Mutating a nanobody against a UPF0122 protein

The target was the UPF0122 protein AN640_05395 from an unclassified Candidatus Epulonipiscium, or possibly one domain of it.

Target sequence: MEKFIEITYLFDFYHSLLTQKQQDIIVKYYFEDLSLAEIGEILNISRQGVYDSVKKAEHKLFEHEQKLKLWHKFKKQNNLLNQLEELEIDNLAVKDLIHQLRSEL

The binder was a 121-residue nanobody, numbered here sequentially along its chain.

Starting sequence: QVQLVESGGGLVQAGGSLRLSCAASGFTVSLSNMHWYRQAPGKEREWVAAIMPVSSVEHYADSVKGRFTISRDNAKNTVYLQMNSLKPEDTAVYYCNVIPVGSSGPPGRYWGQGTQVTVSA

Predicted starting complex, target first:
């Protein structure tokens, strides 16, 4: 499992529970794909300080997921909906309900 | 099968505007992390913007904040990048990128073929 993929979805679910500083470091490291050195220059802190900040932010995201499991549930629900679609049920009401369930996630 | 098709690029004068579209198939845009990247000739790929699936929160690179707006149309399964106040420095091939949920393909990042944006002085 790629950590990048997991972090991007955890960030979506839990970003409002992070400080602005933690949000900024996740965006720079994971979305902007900046090196620790590049981030250190921007934020005027050491490369080690950047690394520690990234790890602290990551840890916080995983802590929230351990308690709330929003990403786990989201994945499970989507997988079940995919399985329903694969059954190719020839019923317009069923197809419509699957569409509605996807829109409610 | 995950597919991304960018369109809307072209030649525009500095100060002008363009709207890029990213038509998606094989996954649901509203449930997926959607990003825009760009790459100028001879430079490394640069992240531009993202729209989060659950929160709908938008994130922007500092170089484009206040000028670019990412959005999506769930009914059309399409993501947009509205680019205003364009500068010659914005000249690049623009790519949309997805980390899908609920796709039938392997997990990972998927890229479109890109659309060229050229901003003349």
């Amino acid at each position: 499992m790629e950590k990048f993929i997991e972090i991007t979805y955890l960030f979506d679910f839990y970003h409002s529970l992070l400080t602005q500083k933690q949000q900024d470091i996740i965006v720079k490291y994971y979305f902007e794909d900046l090196s620790l050195a590049e981030i250190g220059e921007i934020l005027n802190i050491s490369r080690q300080g950047v690394y520690d900040s990234v790890k602290k932010a990551e840890h916080k995201l995983f802590e929230h997921e351990q308690k709330l499991k929003l990403w786990h549930k989201f994945k499970k629900q989507n997988n079940l909906l995919n399985q329903l679609e694969e059954l190719e049920i020839d019923n317009l009401a069923v197809k419509d309900l699957i569409h509605q369930l996807r829109s409610e996630l | 099968q995950v597919q991304l098709v960018e369109s809307g690029g072209g030649l525009v004068q500095a100060g002008g505007s363009l709207r890029l579209s990213c038509a998606a198939s094989g996954f649901t845009v509203s449930l997926s992390n959607m990003h825009w990247y760009r790459q100028a000739p001879g430079k490394e790929r640069e992240w531009v913007a993202a729209i989060m699936p659950v929160s709908s929160v938008e994130h922007y690179a500092d170089s484009v904040k206040g000028r670019f707006t990412i959005s999506r149309d769930n009914a059309k399964n399409t993501v947009y990048l509205q680019m205003n106040s364009l500068k010659p420095e914005d000249t690049a091939v623009y790519y949309c990128n997805v980390i899908p949920v609920g796709s039938s393909g392997p997990p990972g990042r998927y890229w479109g073929q890109g659309t060229q944006v050229t901003v003349s002085a």

The site was almost entirely helical. It included the target's Phe4, Ile5, Thr8, Tyr9 and Asp12 near the N-terminus, a patch around Phe31, and a later stretch from Trp71 to Asn82. All structures and effects described here came from computation, not from experiment. In each round, a script made mutations in the best design so far, and they were kept only if the prediction improved.

Round 1. H59R and S103R left predicted binding about the same. In CDR2, His59 had packed against the target's Phe11, Val27 and Phe31. Arginine kept only Phe11 but added a hydrogen bond to the target's Gln23, perhaps an even trade. Position 103 in CDR3 stayed at the fringe of the interface.

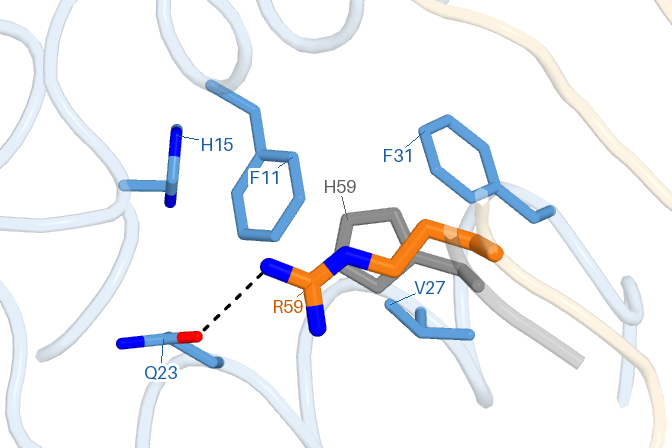
H59R, with the old side chain in gray, the new one in orange, and the target's Phe11, Gln23, Val27 and Phe31 in blue. In every panel, a dashed line is a polar contact in that particular model; some don't hold up in repeat predictions, and the text doesn't count them.

Round 2. I99G and V101A brought a large predicted loss. In CDR3, Ile99 had lain against the target's Phe4, Ile5, Thr8 and Tyr9, and Val101 against Tyr9, Trp71, Phe74 and Asn78. The variant could not be placed reliably on the target. Shrinking both side chains probably removed too much nonpolar surface, though their separate shares were unknown.

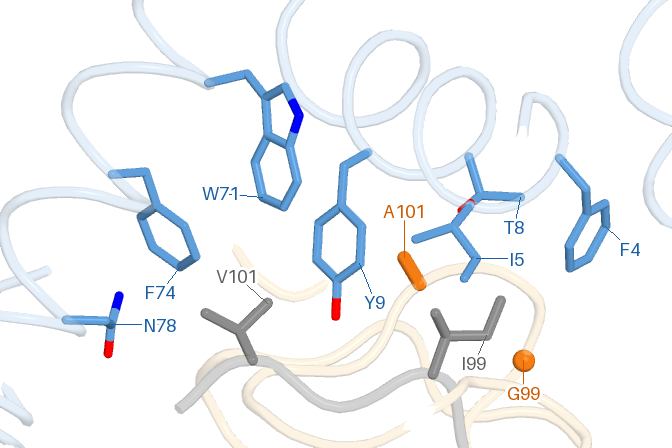
I99G and V101A laid onto the earlier design's pose, with the target's Ile5, Tyr9, Trp71 and Phe74.

Round 3. With P53Y and R109N, the model saw no real change. The CDR2 tyrosine kept proline's contact with the target's Tyr9 and reached Phe74, while Asn109 in CDR3 gave up arginine's packing on Phe4. The nanobody shifted, gaining a salt bridge from its Asp62 to the target's Lys28 but losing CDR1 contacts with Tyr9 and Phe74. These changes may have offset each other.

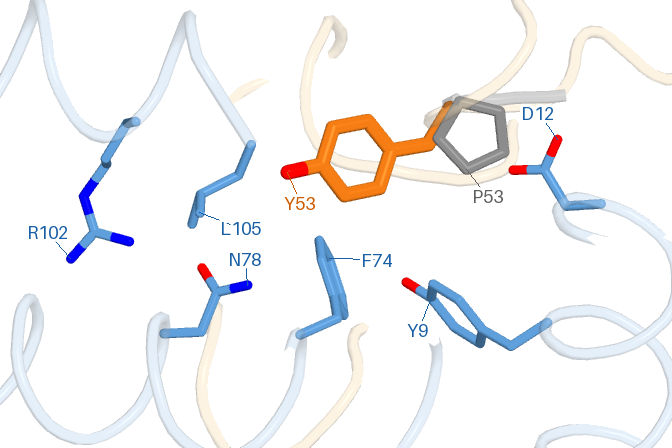
P53Y beside the target's Tyr9, Asp12 and Phe74.

Round 4. L31F and G102S made little difference to predicted binding. Like the leucine before it, the CDR1 phenylalanine rested on the target's Phe74 and Leu105, and it added Arg102 and a backbone hydrogen bond to Tyr9. However, the binder's Asn33 and Ile99 lost their own bonds to Tyr9, and Ser102 lost glycine's backbone bond to the target's Asn82.

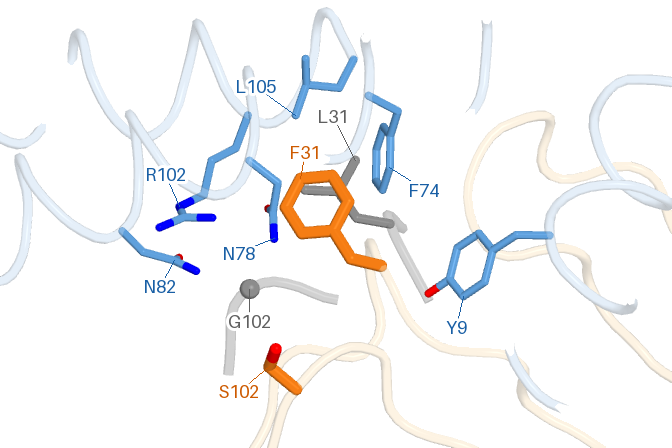
L31F and G102S with the target's Tyr9, Phe74, Asn82, Arg102 and Leu105.

Round 5. Pairing L31F with V101T was also predicted to be neutral. The phenylalanine again met the target's Phe74 and Leu105 and bonded to Tyr9 through its backbone. Threonine, similar in shape to valine but more polar, kept Tyr9 while letting go of Trp71, Phe74 and Asn78. The contacts did not make clear why this cost so little.

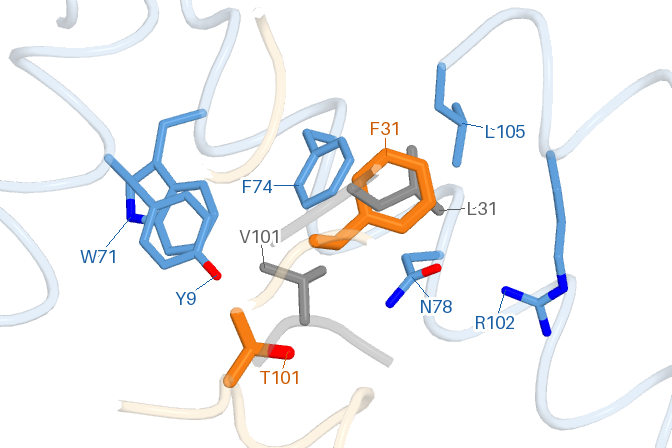
L31F and V101T among the target's Tyr9, Trp71, Phe74 and Leu105.

Round 6. After T28E and V54K, predicted binding held level. Position 28 in CDR1 only grazed the target's Arg102, and glutamate formed no salt bridge there. In CDR2, Lys54 kept valine's backbone bond to the target's Asp12 and its packing on Phe13. It lost packing on Asp12 and Phe74 but reached Leu105 and bonded to its backbone, which may have compensated.

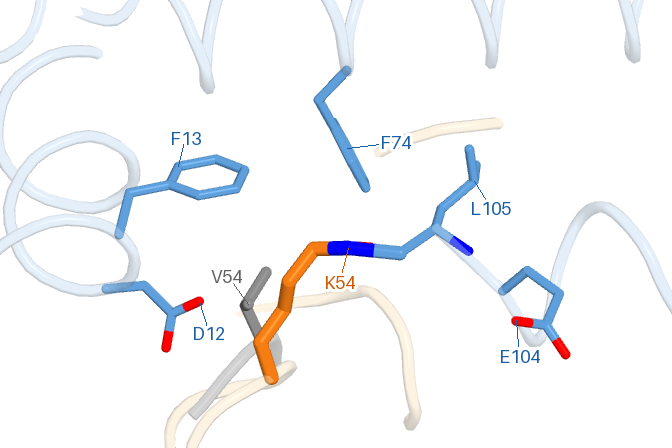
V54K near the target's Asp12, Phe13, Phe74 and Leu105.

Round 7. L31M and V101M gave neither a predicted gain nor a loss. Met101 kept all of valine's partners on the target, adding Lys75 and a backbone bond to Tyr9, so a longer nonpolar chain seemed to fit. Meanwhile, Met31 moved from the target's Phe74 and Leu105 to Asn78, and the binder's Asn33 lost its hold on Tyr9.

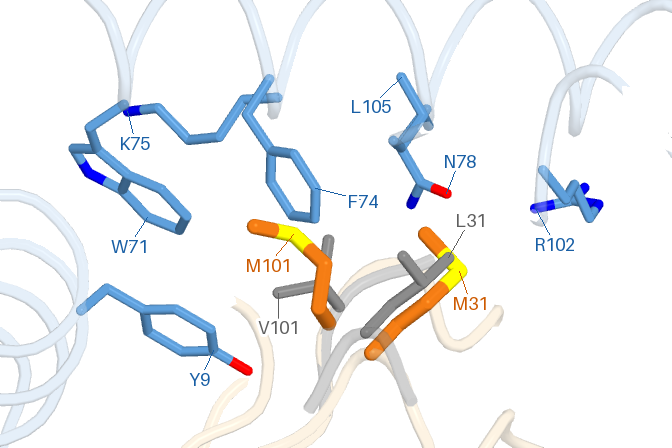
L31M and V101M with the target's Tyr9, Trp71, Phe74, Lys75 and Asn78.

Round 8. H35W and M52I made the nanobody less likely to bind, by the model. His35 in CDR1 and Met52 in CDR2 had both leaned on the target's Phe31, with Met52 also touching Asp12. No dependable pose emerged for the variant. A bulky tryptophan and a branched isoleucine may have fitted this shared patch poorly, but either could have been responsible.

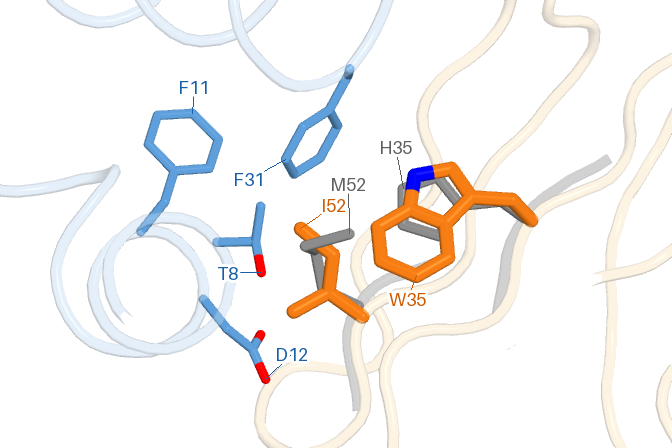
H35W and M52I with the target's Phe11, Asp12 and Phe31.

Round 9. Predicted binding was essentially unchanged by L31Y and P100M. Tyr31 left the target's Phe74, packed on Arg102 and Leu105, and formed hydrogen bonds with Tyr9 and the Arg102 backbone. The binder's Asn33 traded Tyr9 for Thr8, and Met100 in CDR3 only brushed the target's Ile5. As in earlier rounds, a large residue at position 31 rearranged contacts without a net benefit.

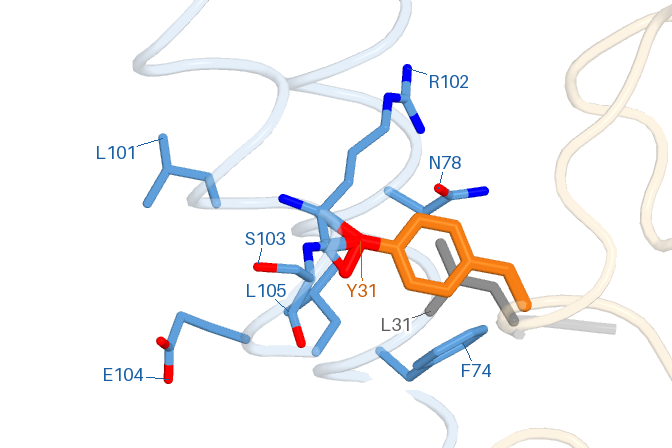
L31Y beside the target's Phe74, Arg102 and Leu105.

Round 10. L31M and S103D had no clear predicted effect. This time Met31 touched the target's Phe74 and Asn78 and bonded to Tyr9 through its backbone, while the binder's Pro53 slipped off Asp12. Asp103 found no lasting partner. With both charges tolerated, position 103 appeared to be mostly exposed to solvent. The starting sequence remained the best design so far.

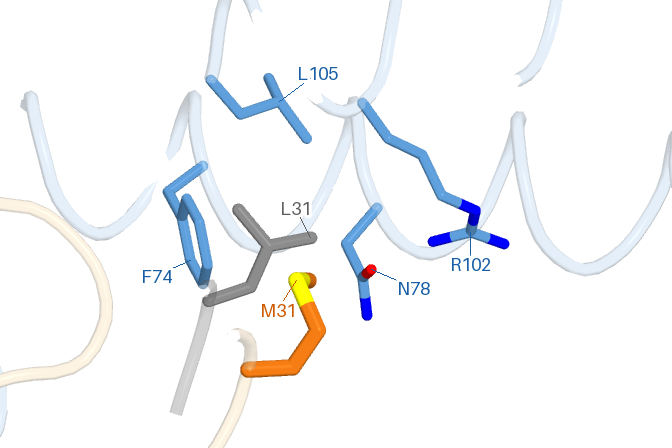
L31M with the target's Phe74, Asn78 and Leu105.

Round 11. T28I, L31T and S103L were predicted to boost binding, and all three were carried forward. Ile28 packed on the target's Arg102, whose long side chain offers a nonpolar stem that threonine had hardly touched. Thr31 kept Phe74, gave up Leu105 and hydrogen bonded to Asn78, although these contacts faded in later models. Leu103 had no steady partner, and the binder's Val101 exchanged the target's Tyr9 for Lys75. The CDR1 changes were the more plausible source of the gain, but neither was tested alone.

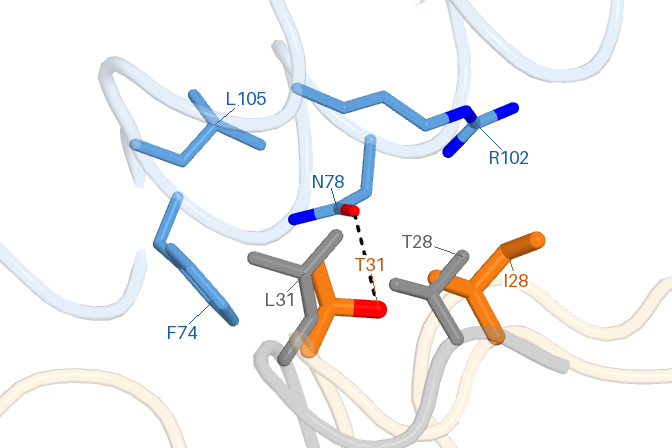
T28I and L31T with the target's Phe74, Asn78, Arg102 and Leu105.

Round 12. V57S and R109Q gave a predicted gain, and the variant became the best design so far. The contacts did not explain it. Ser57 in CDR2 largely withdrew from the target's His15, and Gln109 only skimmed Met1 and Phe4, where arginine had packed on Phe4. The binder's Asp62 even came close to the like-charged Glu32 of the target.

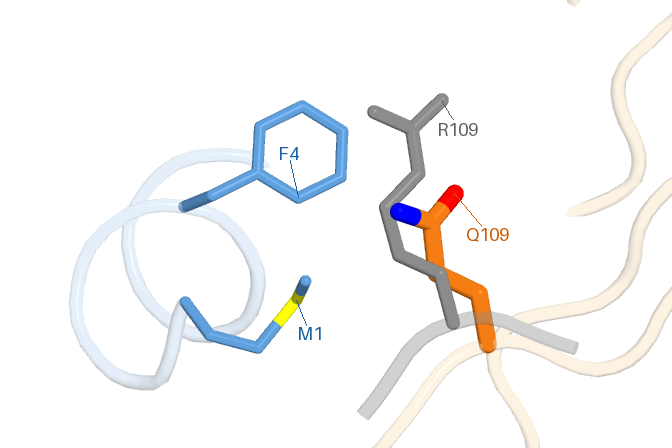
R109Q next to the target's Met1 and Phe4.

Round 13. With N33L and V54R, predicted binding was weaker, so both were dropped. Leu33 in CDR1 kept asparagine's backbone bond to the target's Tyr9, but its packing moved from Thr8 and Tyr9 to Phe4 and Thr8, and the binder's Ile99 lost Thr8. Arg54 stayed bonded to the target's Asp12 and traded Phe74 for Leu105. Since lysine had made a similar trade harmlessly in round 6, leucine crowding its neighbor was one possible cause.

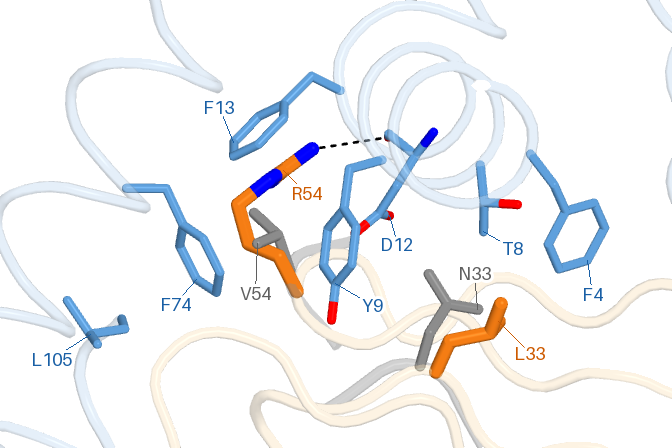
N33L and V54R with the target's Phe4, Thr8, Tyr9, Asp12, Phe13 and Leu105.

Round 14. T31D and Q109R were predicted to destabilize the complex and were not kept. Asp31, like the threonine in this comparison, made only glancing contacts, and the restored Arg109 packed on the target's Phe4 again. Elsewhere, the binder's Ile28 came off Arg102 and its Asn33 came off Tyr9. A carboxylate may have unsettled CDR1, or the reversal at position 109 may have undone an earlier benefit.

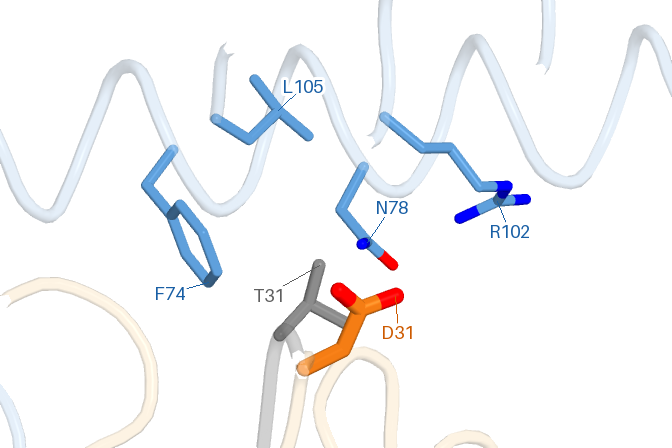
T31D near the target's Phe74, Asn78 and Arg102.

Round 15. P107L and G108S made predicted binding stronger, and both joined the best design so far. In CDR3, Pro107 had scarcely reached the target's Ile5, whereas leucine packed on both Ile5 and Trp71. Ser108 stayed as peripheral as glycine, and the binder's Val101 lost the target's Lys75. Covering more nonpolar surface with leucine was the likeliest explanation, though serine could also have influenced the loop's shape.

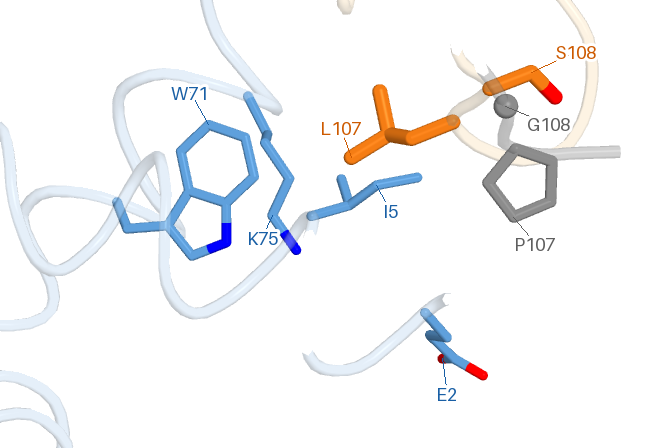
P107L and G108S with the target's Ile5, Trp71 and Lys75.

Round 16. T31A and N33D were predicted to diminish binding and were set aside. Ala31 had the same faint contacts as threonine. Asn33 had packed on the target's Thr8 and donated a hydrogen bond to its backbone. Aspartate kept the Tyr9 contacts and formed a different bond with Thr8, but lost that packing. Its side chain cannot normally donate a hydrogen bond, and partly burying its charge may have been costly.

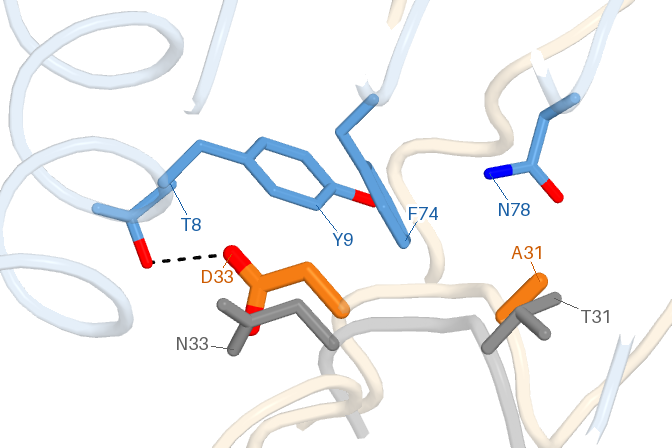
T31A and N33D with the target's Thr8, Tyr9, Phe74 and Asn78.

Round 17. S32F and S55Y left the nanobody far less likely to bind, by the model, and were discarded. Ser55 in CDR2 had bonded to the target's Asp12 through both backbone and side chain, while tyrosine made no stable contact. Phe32 in CDR1 gained packing on the target's Tyr9, Phe74 and Asn78, but the binder's Asn33, His35 and Val54 lost packing on Thr8, Phe31 and Phe74, respectively. Losing the Asp12 bonds and wedging in a large ring could both have hurt.

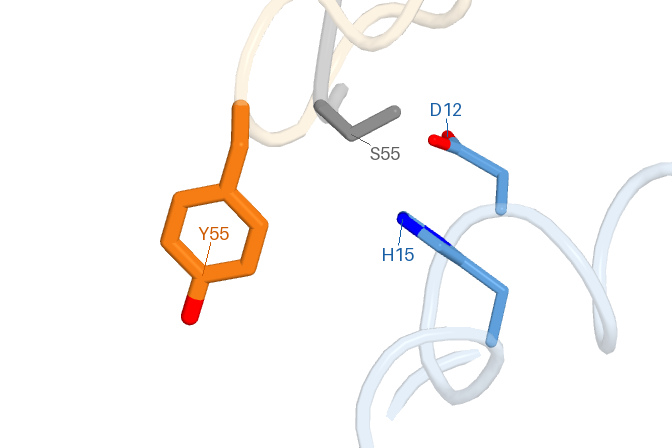
S55Y beside the target's Asp12 and His15.

Round 18. M52E and G102S produced a large predicted loss, and neither was kept. Met52 had packed on the target's Phe11, Asp12 and Phe31. Glutamate lost both aromatic partners and put a negative charge beside Asp12. Ser102 kept the backbone bond to the target's Asn82 and had been tolerated in round 4, so repulsion and lost packing at position 52 were the more likely causes.

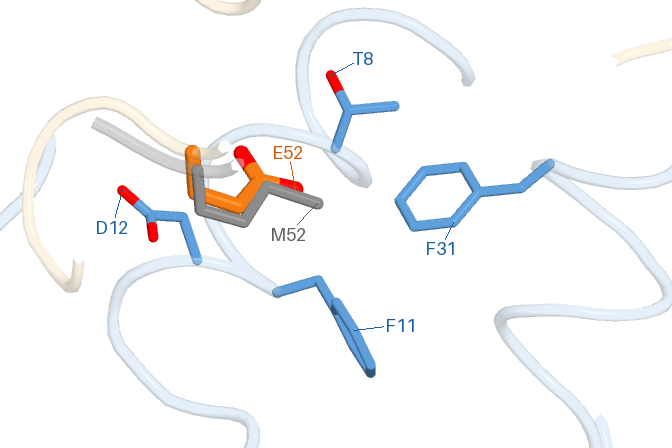
M52E with the target's Phe11, Asp12 and Phe31.

The best design overall came from round 15 and carried T28I, L31T, V57S, S103L, P107L, G108S and R109Q. Its predicted binding was much stronger than that of the starting nanobody, although its modelled interface was only moderately confident.

Final sequence: QVQLVESGGGLVQAGGSLRLSCAASGFIVSTSNMHWYRQAPGKEREWVAAIMPVSSSEHYADSVKGRFTISRDNAKNTVYLQMNSLKPEDTAVYYCNVIPVGLSGPLSQYWGQGTQVTVSA

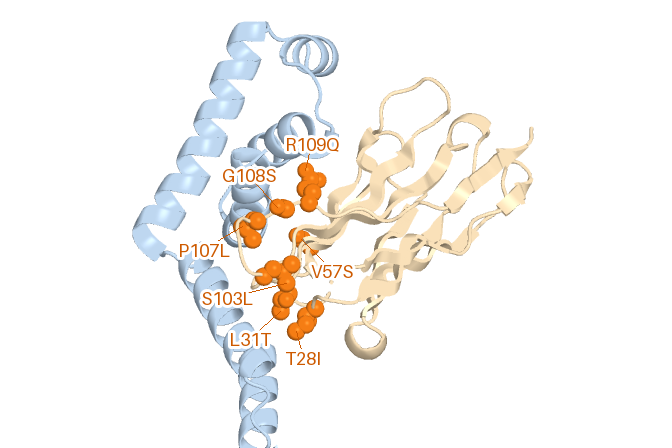
The final complex, with the target in pale blue, the binder in pale orange and the side chains that differ from the start as orange spheres.

What did this target want from a binder? The predictions favored nonpolar CDR3 side chains over the target's Ile5, Tyr9, Trp71 and Phe74. The binder's Ile99 and Val101 supplied them, with Leu107 extending the cover, and position 101 also tolerated methionine or threonine. In CDR2, they favored a small hydrogen-bonding Ser55 and the backbone of Val54 facing the target's Asp12, with a flexible, uncharged Met52 alongside. Met52, His35 and the framework's Trp47 together covered the target's Phe31.

In CDR1, the favored design had a neutral, polar Asn33 against the target's Thr8 and Tyr9, and a nonpolar Ile28 against Arg102. Large side chains at position 31 brought no predicted advantage, and position 103 accepted varied chemistry. The predictions argued against shrinking positions 99 and 101 together, placing a negative charge next to the target's Asp12, or replacing Asn33 with leucine or aspartate. They also disfavored designs with bulky rings at positions 32, 35 or 55. Because mutations always came in groups, these preferences for individual positions remained inferences.